Engineer: The target is a Tir chaperone (CesT) family protein from Burkholderiaceae: MNHARYTRFVRDLCASAALDDPAPLLESGRFVIEGHAVTLDYDERRDPAHVRVLTDLGELAAAEREEVCRTALEANFHTATPWDGMVCLDPASARLNYLLFFPLDGSRSGGELIGKIWQLVDGREDE

The starting design is a 64-residue minibinder: MPSDRILIRIIARVLLKRFGFTPAAARRFREKAATNPELRRRGVDLLRNASKLPRRIDPDDFMR

Predicted complex (target, then binder):
């Protein structure tokens, strides 16, 4: 893994989230916000400039899967951007995830990412 | 998160990002839609027709 930029990002993220040790996050790429699993998926071969950030939204009941997935696709059509993100289905778990792309070019901070994820899972934009 | 809440959250973000809802209005939608299946369906129909609709809609009218 090309990891100078990614490593710097993970350390910044840990500082922003008040996590003392970045080593577990560097190894696993996983942490939890408000009970939602978050995965940092960095692959230099795929895209050295971005981290795919996946936030677990939950499991779909079989009876509702078609409607929710269709609605998610329609929503993505109107609102998906690299930073506003999009809804994706994890094929391994059949759980919906919110996917966004974090740029490693210094234009955004770990604190901004934590705030974005928190808005997604808590729903609070302006209290 | 139950599927209804996931659906509601998806719709609420489109209301916020595409249709000009304030965060407060989007929160009101989430609260009302939690117990109002007709409002949830209205949200689904809104998304289906979004390309034909203006960029802003009146939250009070939509949630009536």

How does it sit?

Analyst: Binder helix 1 supplies most of the interface. Its I6, L7, I10 and V14 lie along a largely nonpolar surface that includes target L57, V68, T71, A72 and A75. At one end, binder S3 hydrogen-bonds to target A61 and E64; at the other, binder R13 and K17 reach target D84. From helix 3, L47, R48 and A50 meet target A75, E74 and H78, respectively. These structures and all the outcomes are computed predictions, with nothing measured in a lab.

Engineer: What does R48->Y do to the starting binder?

Analyst: Predicted affinity decreases sharply. The arginine forms a salt bridge with target E74, despite the positive target R70 nearby. With tyrosine, the binder has no reliable placement, so either the lost charge or the bulky ring could be responsible.

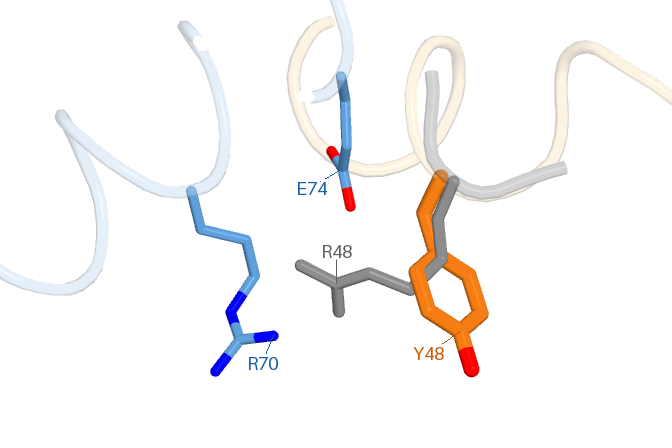
R48->Y, with the old side chain gray, the new one orange, and target R70 and E74 blue. In every panel, a dashed line is a polar contact in that particular model; the text counts only contacts that most of the models share.

Engineer: How about L7->V, L16->Y, L47->E and A50->L together?

Analyst: There is a large decrease in predicted affinity. The original residues rest against target V68 and T71, E125, A75, and H78, respectively, while the new contacts are uncertain. A glutamate facing nonpolar target A75 may be costly, but this design cannot separate the mutations.

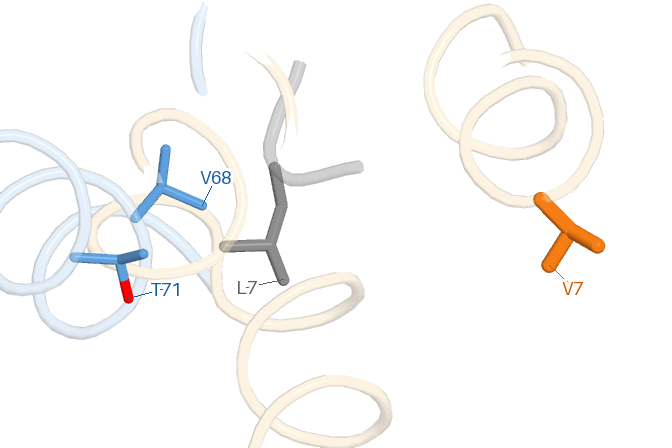
L7->V laid onto the earlier design's pose, beside target V68 and T71.

Engineer: And R13->G in helix 1?

Analyst: Predicted affinity is about unchanged, so the start remains the running best. Glycine gives up hydrogen bonds to target Y98 and the D84 backbone, packing against target Y98 and L120, and a salt bridge to target E125. Binder K17 picks up a bond to that backbone and binder L47 packs more broadly, which may compensate.

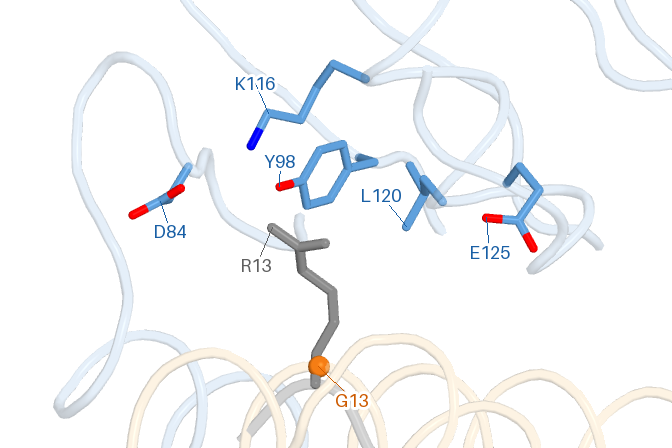
R13->G with target D84, Y98, K116, L120 and E125.

Engineer: What happens with R48->K?

Analyst: It leaves predicted affinity roughly level, and arginine stays. Lysine only grazes target E74, while neighboring binder L47 now packs against that residue. The salt bridge itself therefore seems dispensable, and a flexible, positive side chain may be enough here.

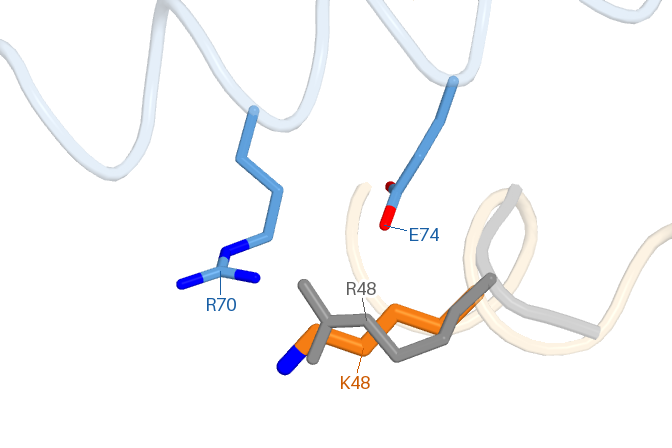
R48->K beside target R70 and E74.

Engineer: What about L47->V, next door in helix 3?

Analyst: Predicted affinity increases, making this the running best. Leucine contacts target A75, whereas valine sits against target T71, E74 and A75, and binder R48 adds packing on E74. The shorter, branched side chain plausibly lets helix 3 fit more snugly against the target helix.

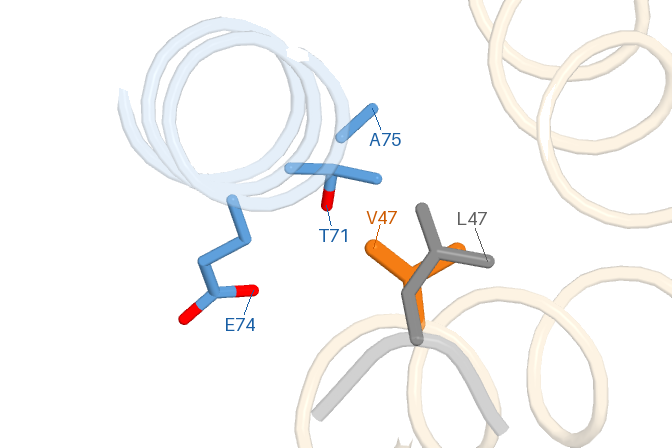
L47->V with target T71, E74 and A75.

Engineer: With V47 carried forward, what do L7->M, P23->I, A50->K and S51->D do?

Analyst: They decrease predicted affinity greatly. In the running best, L7 lies against target V68 and T71, P23 in helix 2 meets target D126 and E127, and A50 and S51 sit by target H78. No dependable arrangement emerges after the mutations. Larger, charged residues beside that histidine are one possible cause.

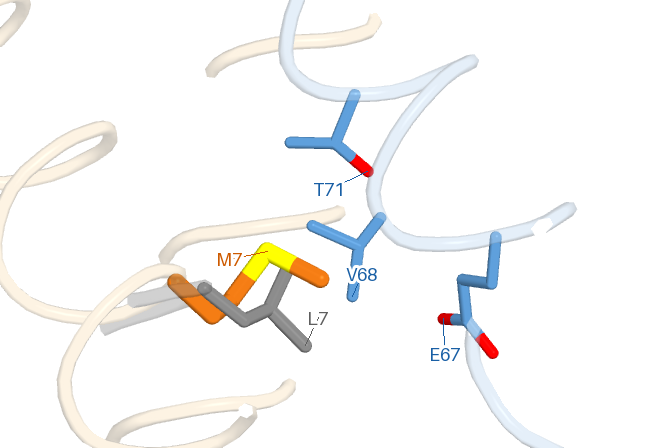
L7->M near target E67, V68 and T71.

Engineer: And P23->T alone?

Analyst: Predicted affinity holds about steady, so proline stays. Contact shifts from target D126 and E127 to target E125, which loses its salt bridge with binder R13 and its packing with binder L16. This suggests that contacts with the target's acidic tail can rearrange at little cost.

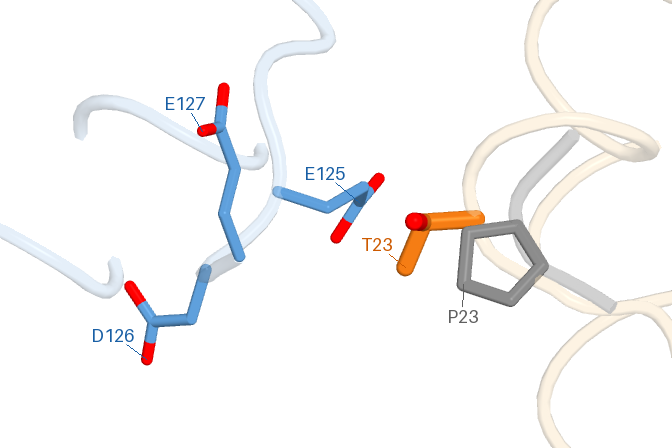
P23->T with target E125, D126 and E127.

Engineer: How does the design with P2->H, K17->T, V47->K and A50->E fare?

Analyst: Its predicted affinity decreases steeply, and its placement is unresolved. Binder P2 only brushes target E59, but the other mutations remove the lysine that pairs with target D84, put a charge where valine fits against target A75, and enlarge the alanine facing target H78. Any of these could contribute.

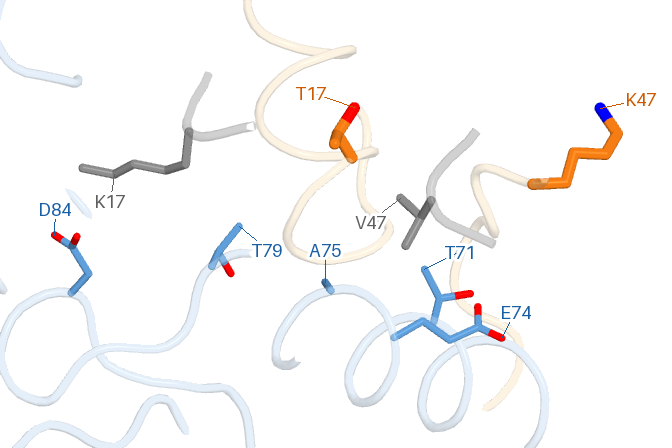
K17->T and V47->K laid onto the earlier design's pose, with target T71, E74, A75, T79 and D84.

Engineer: What about D4->R, I6->W and V44->H?

Analyst: Predicted affinity decreases markedly. Beforehand, binder D4 sits near the like-charged target E64, I6 rests on target L57 and G58, and V44 in helix 3 touches target E67. Reversing the charge looks helpful in principle, so the larger rings may be the difficulty, but there is no trustworthy bound structure to confirm that.

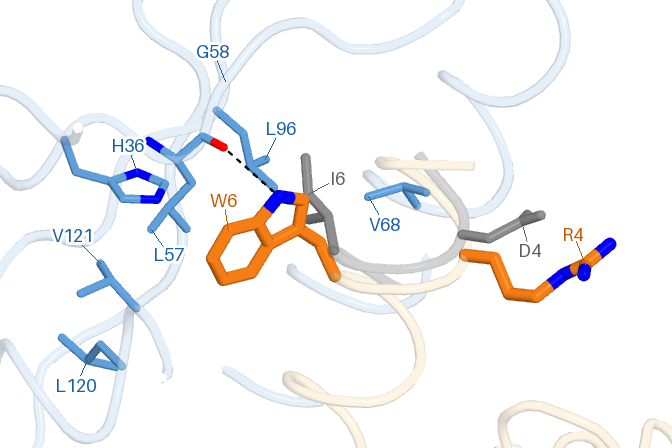
I6->W and D4->R with target residues including L57, G58, V68 and L120.

Engineer: Take R13->P, L16->R, K17->R and K52->R. What follows?

Analyst: A decrease in predicted affinity. Proline still touches target Y98 but loses arginine's polar contacts. R17 trades the salt bridge with target D84 for hydrogen bonds to its backbone and to target Y98, while binder R16 and R52 have no lasting partner. Since glycine is tolerated at position 13, proline might hurt by distorting helix 1, though its effect is not isolated.

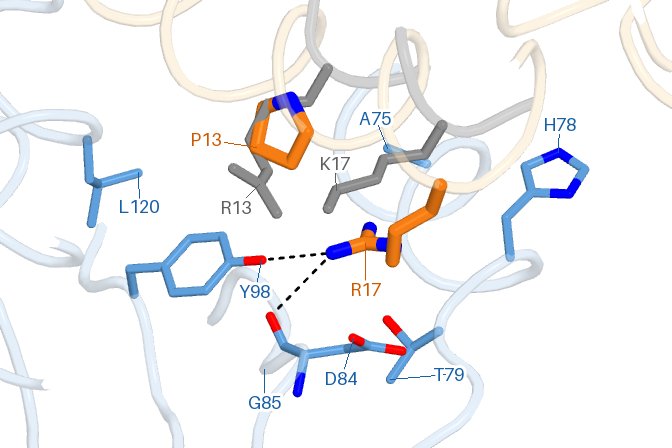
K17->R and R13->P with target residues including T79, D84, Y98 and L120.

Engineer: What does A50->L do by itself?

Analyst: It causes a large decrease in predicted affinity. Leucine contacts target H78 just as alanine does, but binder R48 stops packing on target E74, and binder R13 and L16 lose contacts with target E125. The extra bulk probably shifts the binder, which could also contribute in the earlier designs that enlarge position 50.

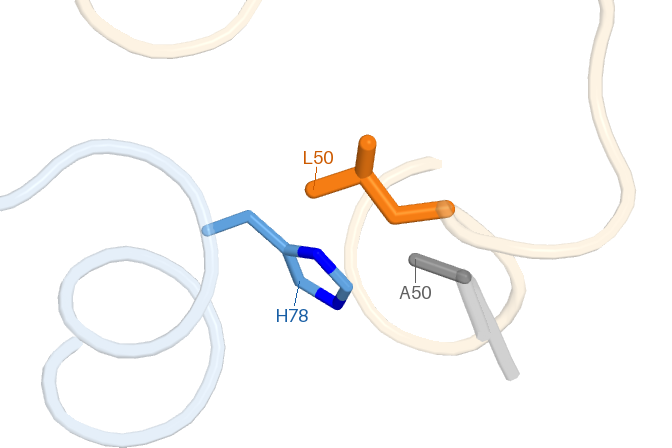
A50->L beside target H78.

Engineer: And K17->Y, toward the end of helix 1?

Analyst: Predicted affinity decreases. Tyrosine keeps the packing against target T79 but cannot form lysine's salt bridge with target D84. Contacts with target E125 also go, although binder R18 gains one with target H78. A positive charge facing the aspartate appears useful.

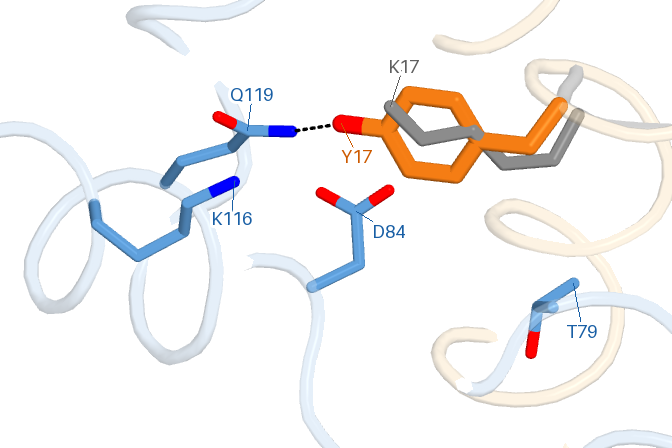
K17->Y with target T79, D84, K116 and Q119.

Engineer: How about P2->D, R9->I, L16->R and A26->V?

Analyst: Together they increase predicted affinity, and all four enter the running best. In helix 1, R9 packs on target V121 and bonds to its backbone; isoleucine instead lies against target L120, a reasonable nonpolar match. Binder D2, R16 and V26 make no persistent target contact, while binder R5 gains a hydrogen bond to target H36. No single mutation can take the credit.

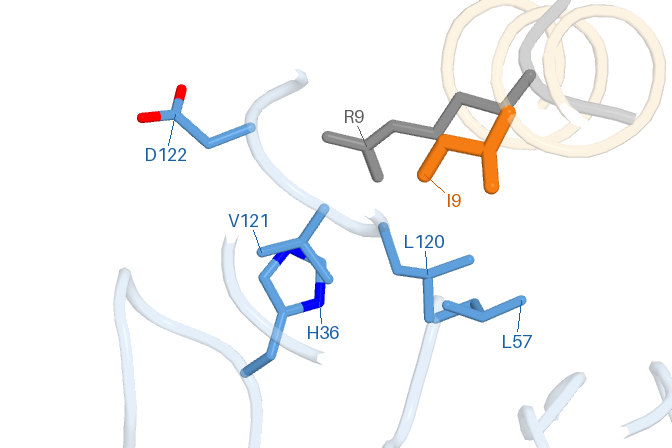
R9->I with target H36, L57, L120, V121 and D122.

Engineer: On that background, what do I10->W, R13->T, R30->S and R48->Y do?

Analyst: Predicted affinity decreases heavily, with no clear bound arrangement. Binder I10 normally fits against target T71 and A72, where tryptophan may be too large. Binder R13 and R30, both contacting target L120, are shortened as well. The set also includes R48->Y, which is damaging alone in the starting design.

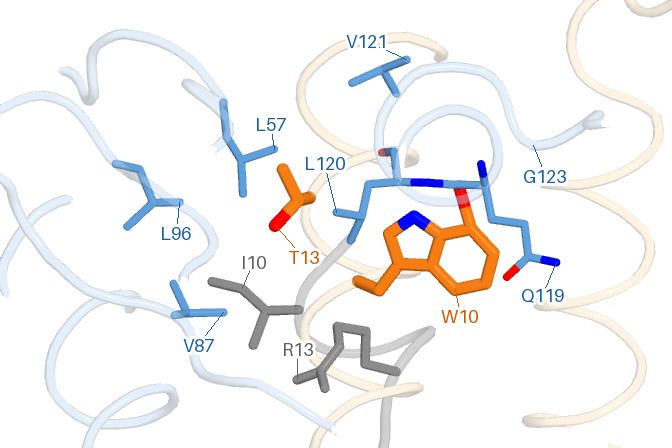
I10->W and R13->T with target residues including L57, V87, L96 and L120.

Engineer: What comes of D4->E, K17->G, V44->L and R48->M?

Analyst: A steep decrease in predicted affinity. Binder L44 gains packing on target T71 and E4 has no stable partner, while G17 and M48 only skim the surface, losing the salt bridges to target D84 and E74. Removing those positive charges is a likely cause, consistent with the single tyrosine mutations at both positions.

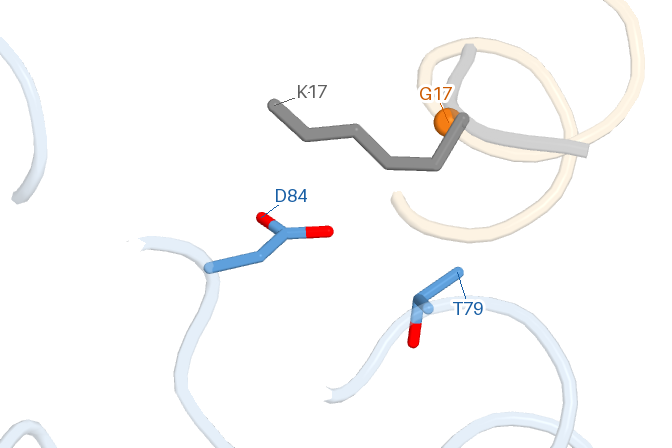
K17->G beside target T79 and D84.

Engineer: And M1->S, I9->L and R30->M?

Analyst: Predicted affinity increases, and this design becomes the running best. Binder position 9 moves from target L120 to V121 and D122. In helix 2, methionine keeps arginine's contact with target G123 without its bonds to the backbone of target L120 and V121. Binder S1 just brushes target E64, and R13 regains its hydrogen bond to target Y98. Nonpolar packing may suit this patch, though the individual effects are unknown.

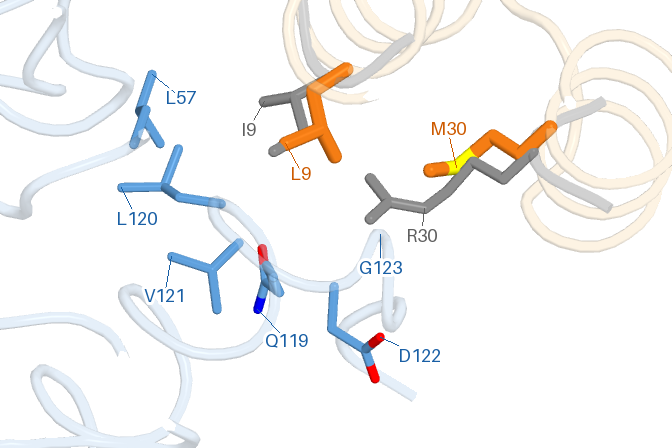
R30->M and I9->L with target residues including L120, V121, D122 and G123.

Engineer: From there, what about R5->N, L9->D, I10->Y and R13->N?

Analyst: Predicted affinity decreases greatly, and the binder cannot be placed with confidence. These helix 1 mutations replace R5's bond to the target L57 backbone, L9's packing on target V121, I10's fit against target T71 and A72, and R13's links to target D84 and Y98. An aspartate near target D122, or a large ring at binder position 10, could plausibly disrupt this face.

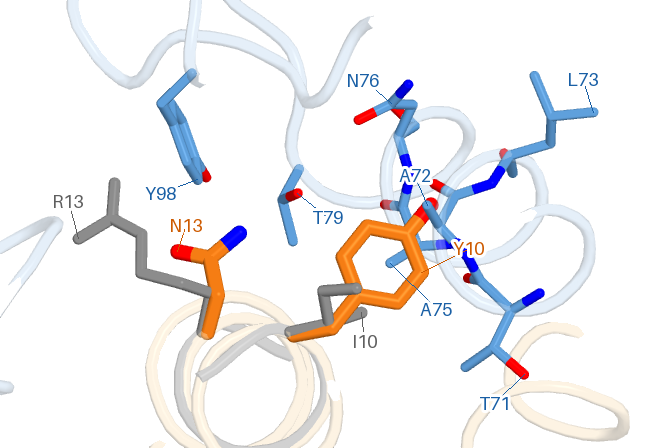
I10->Y and R13->N laid onto the earlier design's pose, with target residues including T71, A72, T79 and Y98.

Engineer: Which design is best overall?

Analyst: The one carrying M1->S, P2->D, R9->L, L16->R, A26->V, R30->M and L47->V relative to the start: SDSDRILILIIARVLRKRFGFTPAAVRRFMEKAATNPELRRRGVDLVRNASKLPRRIDPDDFMR

Its predicted affinity is far higher than the starting design's, and its interface is confidently modelled. In that structure, binder R16 and R41 also form salt bridges with target E125 and E67, respectively.

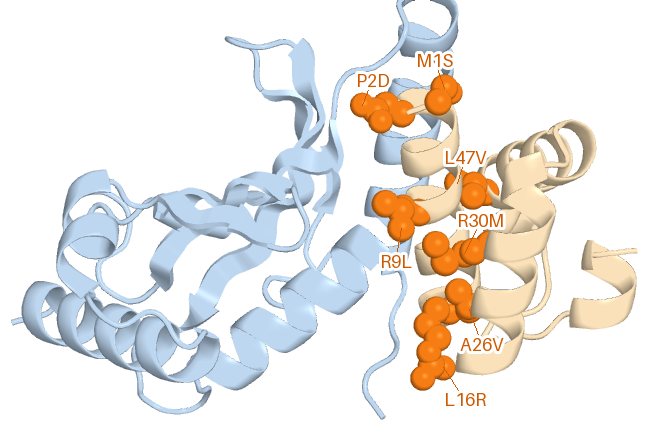
The whole final complex, with the target pale blue, the binder pale orange, and side chains that differ from the start as orange spheres.

Engineer: So what does this target want from a binder?

Analyst: The predictions favor an aliphatic face on helix 1, with I6, L7, L9, I10 and V14, plus S3 for hydrogen bonds to target A61 and E64. Support for those positions comes from contacts and combined mutations. Single mutations give firmer evidence in helix 3, favoring compact valine at 47 against target T71, E74 and A75, and small alanine at 50 against target H78.

Around that packing, they favor lysine at binder position 17, facing target D84, and arginine or lysine at 48, facing target E74. Binder positions 13 and 23 are more forgiving, accepting glycine and threonine. The predictions argue against bulk at 50 and tyrosine at 17 or 48, and, less certainly, against large rings at 6 or 10, charge at 47, aspartate at 9 and proline at 13.